The target is a DUF1257 domain-containing protein from Cyanophyceae.

Target sequence: MSHLSILPTVLRDAEALAATLASLDLPWRWGGELVGFAGERQAVTLQLQLKDGQGLGWAAMDDGSLALVGDLQRLSRNTALQRLLGRITRAYAARAALEEARLAVPTASIELRV

Starting minibinder sequence: DIEAFARFLERDFGANARIARRLLRELLARIDDEEGTAIVRESARLKDGLEIEVRRERRPRVRRRQ

Here is the predicted structure of the unmutated complex.
Amino acid sequence: MSHLSILPTVLRDAEALAATLASLDLPWRWGGELVGFAGERQAVTLQLQLKDGQGLGWAAMDDGSLALVGDLQRLSRNTALQRLLGRITRAYAARAALEEARLAVPTASIELRV
Amino acid sequence: DIEAFARFLERDFGANARIARRLLRELLARIDDEEGTAIVRESARLKDGLEIEVRRERRPRVRRRQ
């Protein structure tokens, strides 16, 4: 029986995450709910729109972090989805570093390309 | 194990941020070393096909007219 679970992450900036997803050409949207197999509902800040209908998204927590929401038991068995989350995390980290540099060197055009 | 995966993602975030910052400093240093005219463009590749591109338009210094 599948349940929605919440996994803490180091991600904090939802707009940066959305920009990251866009740069990776991944379908996503703001808001909405994820619905578990047992009918449990979890509101999210943004979510992926995966082809197979797997619910995966991020919810803002009280500490300001974005927690990953989804059927994490199914995630643990899905190598392709794990690789995708790794790619998202790496691109987010690179984008964060580039944003720091854009503030420091506004006369340069700095881009993250995929 | 989902907790092991979470720890991997956390480490991967930190390592990639450090690599991106280092590459960016190197790209900016190369752009700053170039003399003369026109657009200076440099790039460096991160993991998984990700790429940082830095472009800077250097204002030409007047030396001699052609």
């Amino acid at each position: 029986m599948s349940h929605l679970s919440i996994l803490p992450t180091v991600l904090r900036d939802a707009e940066a995450l959305a920009a990251t997803l866009a740069s990776l050409d991944l379908p996503w949207r703001w808001g909405g709910e994820l619905v578990g197999f047992a009918g449990e509902r979890q509101a999210v800040t943004l979510q992926l729109q995966l082809k197979d209908g797997q619910g995966l998204g991020w919810a803002a927590m009280d500490d300001g972090s974005l927690a990953l929401v989804g059927d994490l038991q199914r995630l643990s068995r899905n190598t392709a989805l794990q690789r995708l989350l790794g790619r998202i995390t790496r691109a987010y980290a690179a984008r964060a570093a580039l944003e720091e540099a854009r503030l420091a060197v506004p006369t340069a055009s700095i881009e993250l390309r995929v | 194990d989902i907790e092991a995966f979470a720890r991997f993602l956390e480490r991967d975030f930190g390592a990639n941020a450090r690599i991106a910052r280092r590459l960016l400093r190197e790209l900016l240093a190369r752009i700053d070393d170039e003399e003369g005219t026109a657009i200076v463009r440099e790039s460096a590749r991160l993991k998984d096909g990700l790429e940082i591109e830095v472009r800077r338009e250097r204002r030409p210094r007047v030396r001699r007219r052609q």

Every structure and outcome here comes from prediction, not from measurement.

## Step 1: K47A

Lys47, on the binder's first strand, sits near the target's Arg90, another positive charge. With K47A, predicted affinity decreases, and the model cannot place the binder reliably. Removing a like charge might have helped, so the contacts do not explain this.

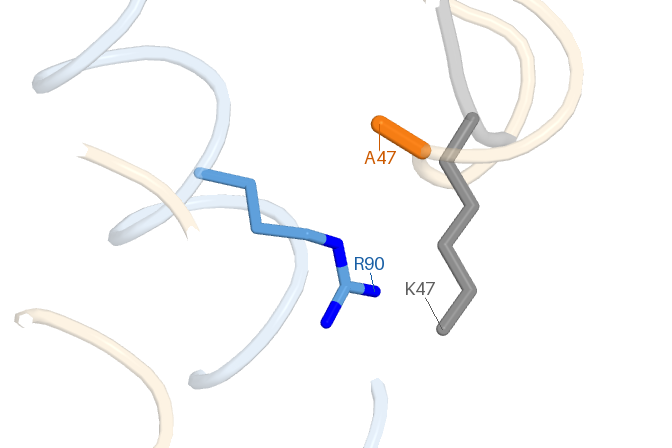
K47A beside target Arg90, with the old side chain gray, the new one orange and the target's residues blue. Only one of the repeated predictions is pictured each time, with dashes for its possible hydrogen bonds; the text follows the consensus of the predictions, so the two can differ.

## Step 2: N16D

In the binder's first helix, Asn16 rests against target Arg90 and hydrogen-bonds to its backbone. N16D comes out behind in the prediction, with no dependable binding mode. Aspartate cannot donate a side-chain hydrogen bond, and its charge may be costly to bury.

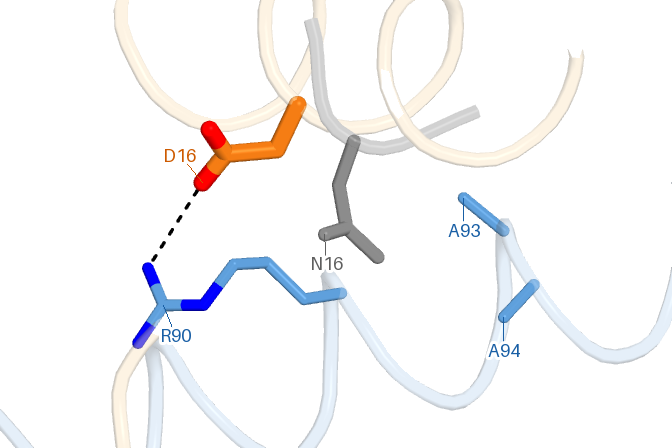
N16D with target Arg90, Ala93 and Ala94.

## Step 3: L46I

Leu46, on the binder's first strand, only grazes target Ala94 and Leu112. The calculation disfavors L46I and leaves the complex uncertain. Isoleucine branches closer to the backbone, which may fit this spot less well.

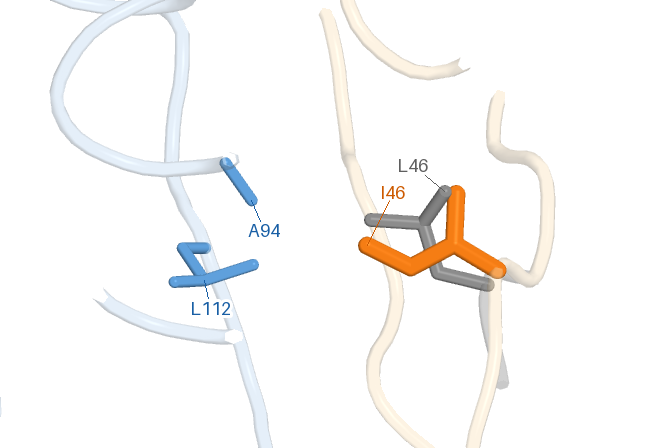
L46I with target Ala94 and Leu112.

## Step 4: F13R and R55S

Phe13, in the binder's first helix, nestles among target Val10, Leu11, Thr89, Tyr92 and Ala93. Arg55, on its second strand, pairs backbone to backbone with target Ser109. Together, F13R and R55S are expected to reduce affinity, and no convincing complex emerges. A charge in the largely hydrophobic pocket is a plausible cause, though this step does not separate the mutations.

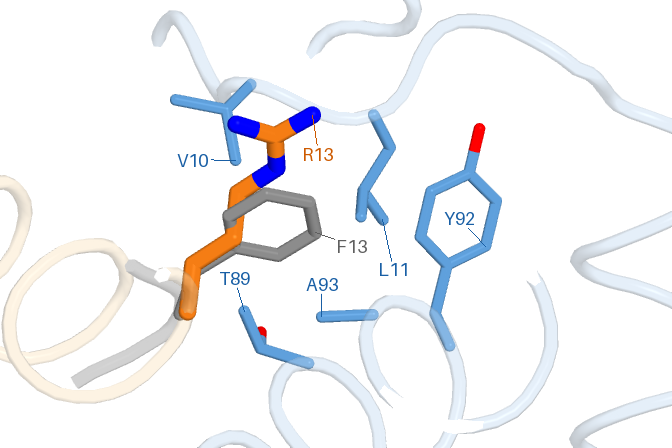
F13R among target Val10, Leu11, Thr89, Tyr92 and Ala93.

## Step 5: F8M

Phe8, in the binder's first helix, has no consistent contact with the target. F8M comes out far ahead in the prediction and becomes the running best. Methionine makes no steady contact either, and binder Val54 loses touch with target Ile110, so the contacts do not explain the gain. The flexible side chain may suit the binder's own packing.

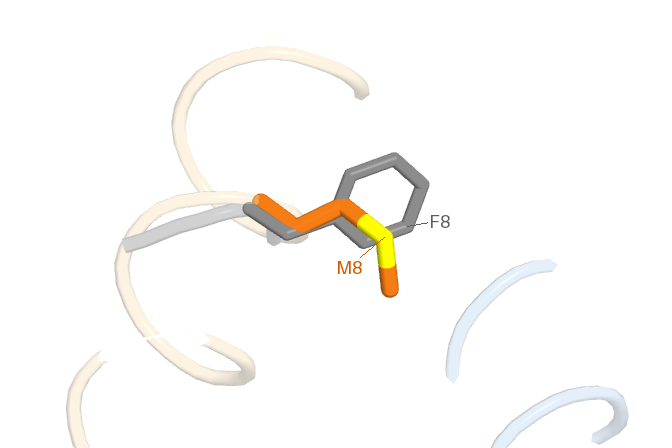
F8M, with no target residue close enough to draw.

## Step 6: I2L

Near the start of the binder's first helix, Ile2 lies against target Leu72 and Leu75. I2L makes the design less likely to bind, by the model. Leucine keeps only the Leu72 contact, suggesting that shape matters on this patch as well as hydrophobicity.

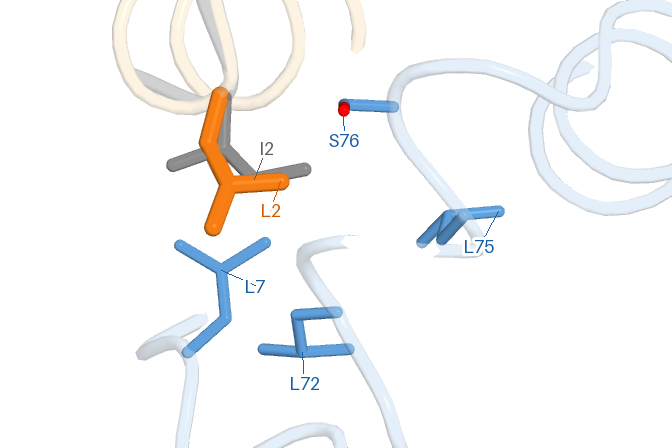
I2L with target Leu7, Leu72, Leu75 and Ser76.

## Step 7: L50A

Leu50, on the binder's second strand, meets target Ala91 and Val114. Predicted affinity decreases sharply with L50A, and the binder's placement becomes unreliable. Alanine is probably too short to fill the space between these nonpolar residues.

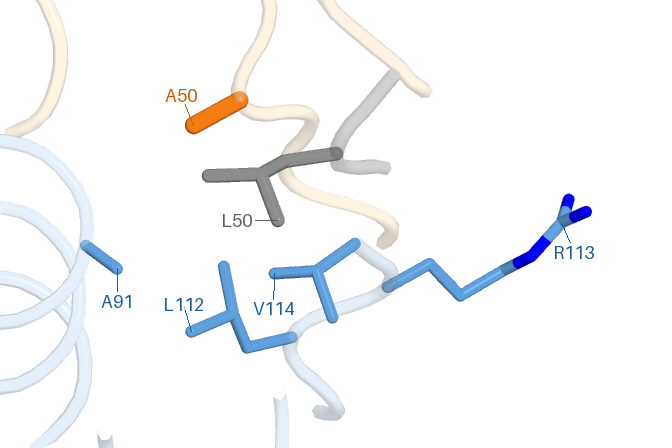
L50A with target Ala91, Leu112, Arg113 and Val114.

## Step 8: F13K and R21N

In the binder's first helix, Phe13 fills the pocket by target Tyr92, and Arg21 forms a salt bridge with target Glu100. The pair F13K and R21N is strongly disfavored by the calculation, which finds no trustworthy arrangement. Charging the pocket, losing the salt bridge or both could be responsible.

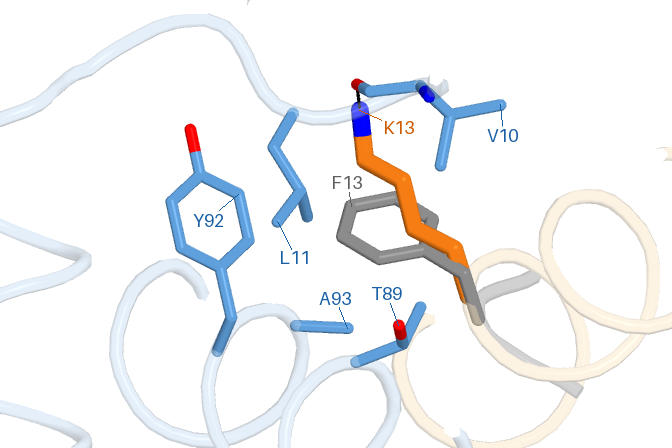
F13K among target Val10, Leu11, Thr89, Tyr92 and Ala93.

## Step 9: I2Y

I2Y puts an aromatic ring where binder Ile2 touches target Leu72 and Leu75. It comes out behind in the prediction. Tyrosine keeps Leu72, reaches target Gln73 and hydrogen-bonds to its backbone, while binder Phe5 picks up Leu75. As with leucine, position 2 itself loses Leu75, and the new contacts apparently do not compensate.

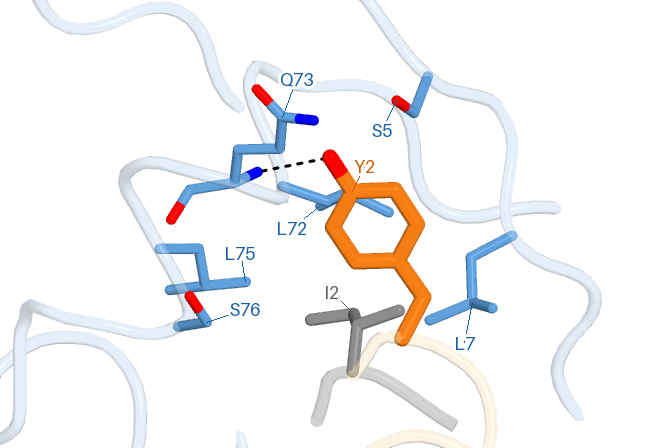
I2Y with nearby target residues, including Leu72, Gln73 and Leu75.

## Step 10: F13N

F13N swaps the binder's ring in the pocket around target Val10 and Tyr92 for a small amide. This is expected to reduce affinity greatly, and the model settles on no clear complex. With no accompanying mutation, the loss traces to position 13, probably because asparagine is too small and polar for the pocket.

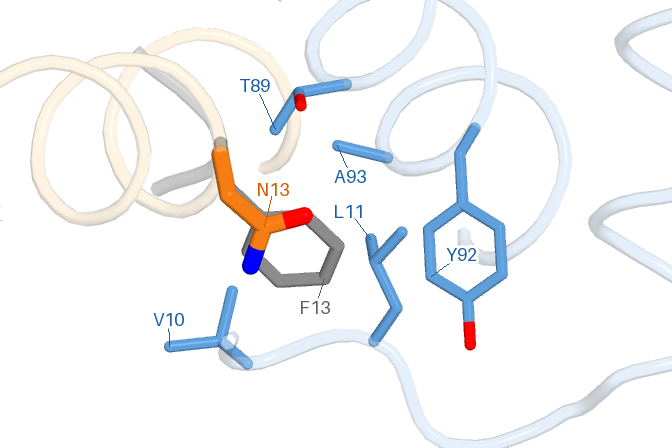
F13N among target Val10, Leu11, Thr89, Tyr92 and Ala93.

## Step 11: D48K

Asp48, in the loop between the binder's strands, forms a salt bridge with target Arg90. By the model, D48K is far less likely to bind, and its position on the target is uncertain. Reversing the charge likely turns attraction into repulsion, with binder Lys47 already close by.

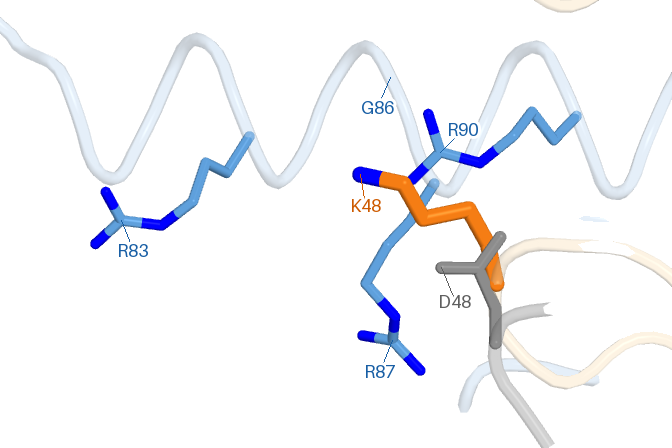
D48K laid onto the earlier design's pose, with target Arg83, Gly86, Arg87 and Arg90.

## Step 12: F13Q

F13Q places a longer amide where binder Phe13 contacts target Val10, Leu11, Thr89, Tyr92 and Ala93. It comes out far behind in the prediction, without a reliable docking. Every polar or charged replacement tried here fares poorly, which suggests that the pocket needs nonpolar bulk.

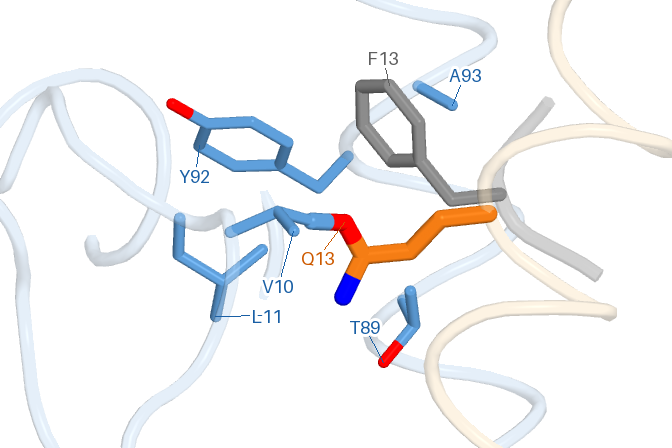
F13Q among target Val10, Leu11, Thr89, Tyr92 and Ala93.

## Step 13: V40F

Val40, on the binder's first strand, makes no lasting contact with the target. Predicted affinity decreases with V40F. The ring gains no steady contact, so the interface offers no explanation; its bulk might disturb the binder's fold.

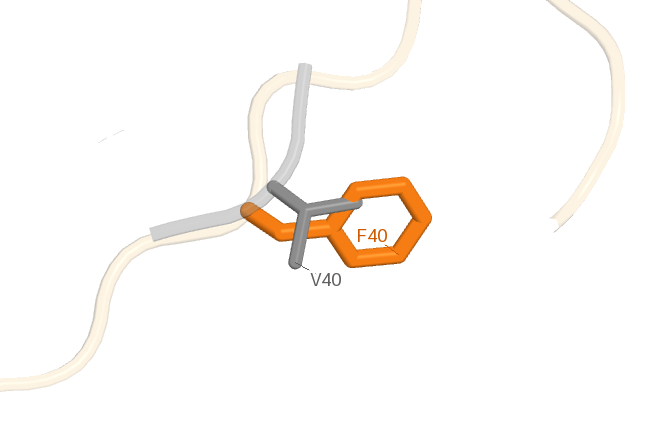
V40F, with no target residue near enough to show.

## Step 14: I52N

Ile52, on the binder's second strand, presses against target Leu98. The calculation strongly disfavors I52N and yields no credible binding mode. Asparagine probably gives up hydrophobic packing just where this strand pairs with the target's.

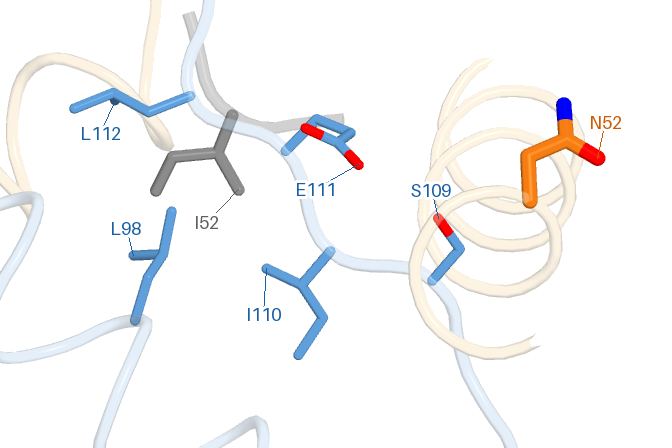
I52N laid onto the earlier design's pose, with target Leu98 and Ser109 through Leu112.

## Step 15: L9K

Leu9, in the binder's first helix, lightly brushes target Leu85, Gly86 and Thr89. With L9K, predicted affinity decreases steeply and the complex is poorly defined. Despite its light contacts, this position may be too enclosed to accept a charge.

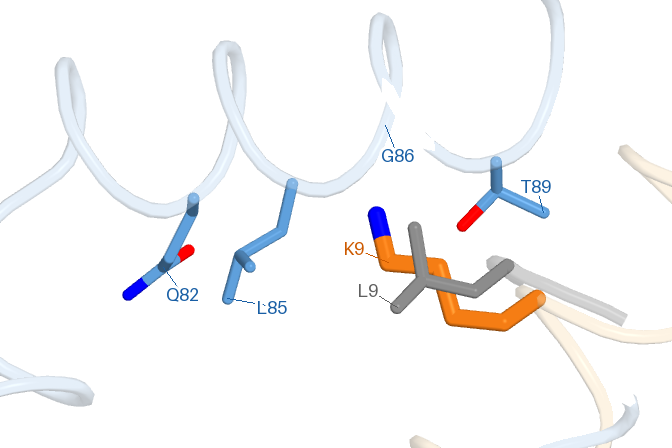
L9K with target Gln82, Leu85, Gly86 and Thr89.

## Step 16: A20L and R55H

Ala20, in the binder's first helix, sits against target Ala94. Binder Arg55 touches target Ser109 and hydrogen-bonds to it, in addition to their backbone pairing. Combined, A20L and R55H come out far behind in the prediction, with no dependable placement. Leucine may crowd the closely spaced helices, but histidine could also contribute.

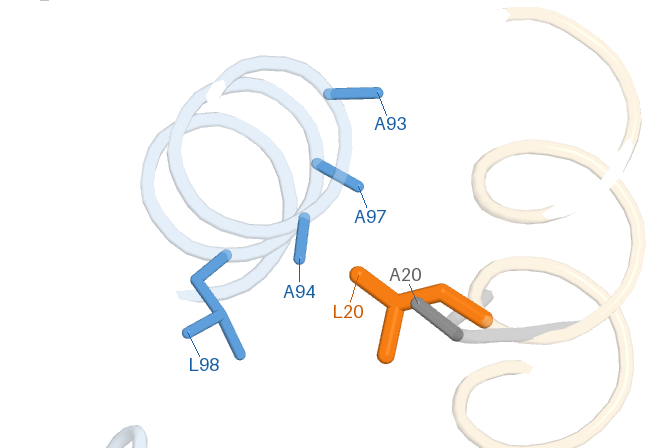
A20L with target Ala93, Ala94, Ala97 and Leu98.

## Step 17: N16Q

N16Q lengthens the binder amide that touches target Arg90 and hydrogen-bonds to its backbone. The mutation is expected to enhance affinity and joins F8M in the running best. Glutamine loses the hydrogen bond but contacts both Arg90 and target Ala93. Binder Leu24 also gains target Ala97, and binder Val54 regains target Ile110. Alongside N16D, this suggests that neutrality and reach matter more here than that hydrogen bond.

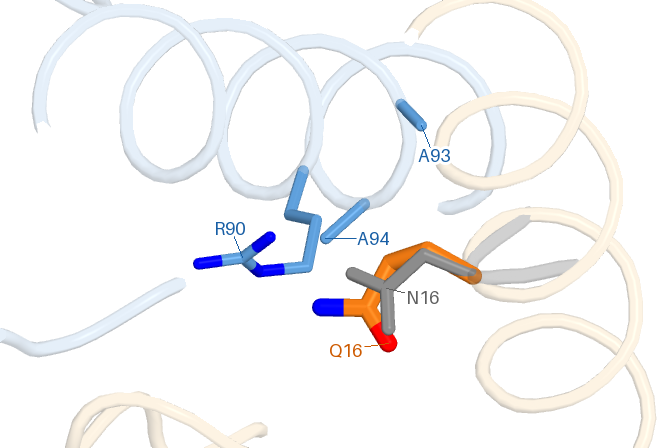
N16Q with target Arg90, Ala93 and Ala94.

## Step 18: D12S and R55S

Asp12, in the binder's first helix, forms a salt bridge with target Arg90, while binder Arg55 leans on target Ser109 and pairs with its backbone. D12S with R55S is favored by the calculation, and both enter the running best. Ser12 hydrogen-bonds to Arg90, and Ser55 keeps the backbone pairing. Small polar residues appear sufficient at both sites, though neither mutation can be credited alone.

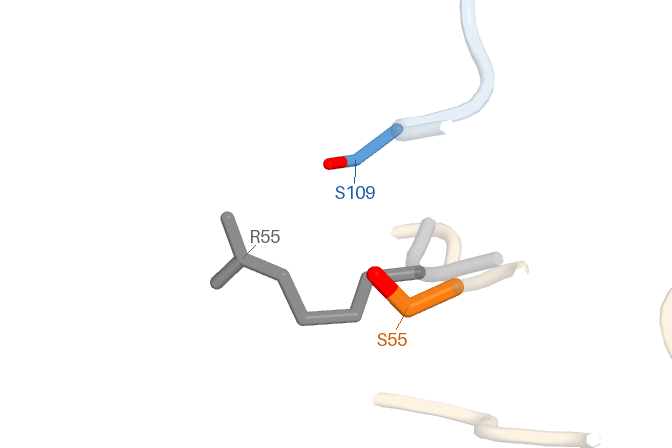
R55S with target Ser109.

## The resulting design

The overall best carries F8M, D12S, N16Q and R55S. It comes out far ahead of the start in the prediction, with a confidently modelled interface.

Final sequence: DIEAFARMLERSFGAQARIARRLLRELLARIDDEEGTAIVRESARLKDGLEIEVSRERRPRVRRRQ

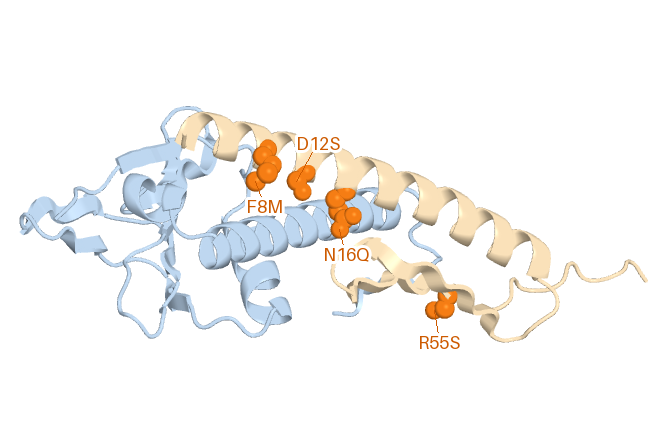
The whole final complex, with the target pale blue, the binder pale orange and side chains that differ from the start as orange spheres.

## What this target wants

The predictions favor a binder that lays a helix along the target's nonpolar surface and pairs a strand with the backbone of target Ser109, Glu111 and Arg113. On the binder's helix, they favor phenylalanine at 13 for the pocket by target Tyr92, isoleucine at 2 and leucine at 9. A small residue at 20 may help, though it is never tested alone. On the pairing strand, Leu50 and Ile52 supply hydrophobic bulk, while serine suffices for the backbone bond at 55.

Around target Arg90, the favored binder has an acidic residue at 48 and neutral glutamine at 16, and accepts serine at 12. Binder Met8, Val40, Leu46 and Lys47 are also preferred over the alternatives tried, for reasons the contacts leave unclear.

The predictions argue against polar or charged residues at the binder's hydrophobic positions 9, 13 and 52, against shrinking Leu50, and against a negative charge at 16 or a positive one at 48.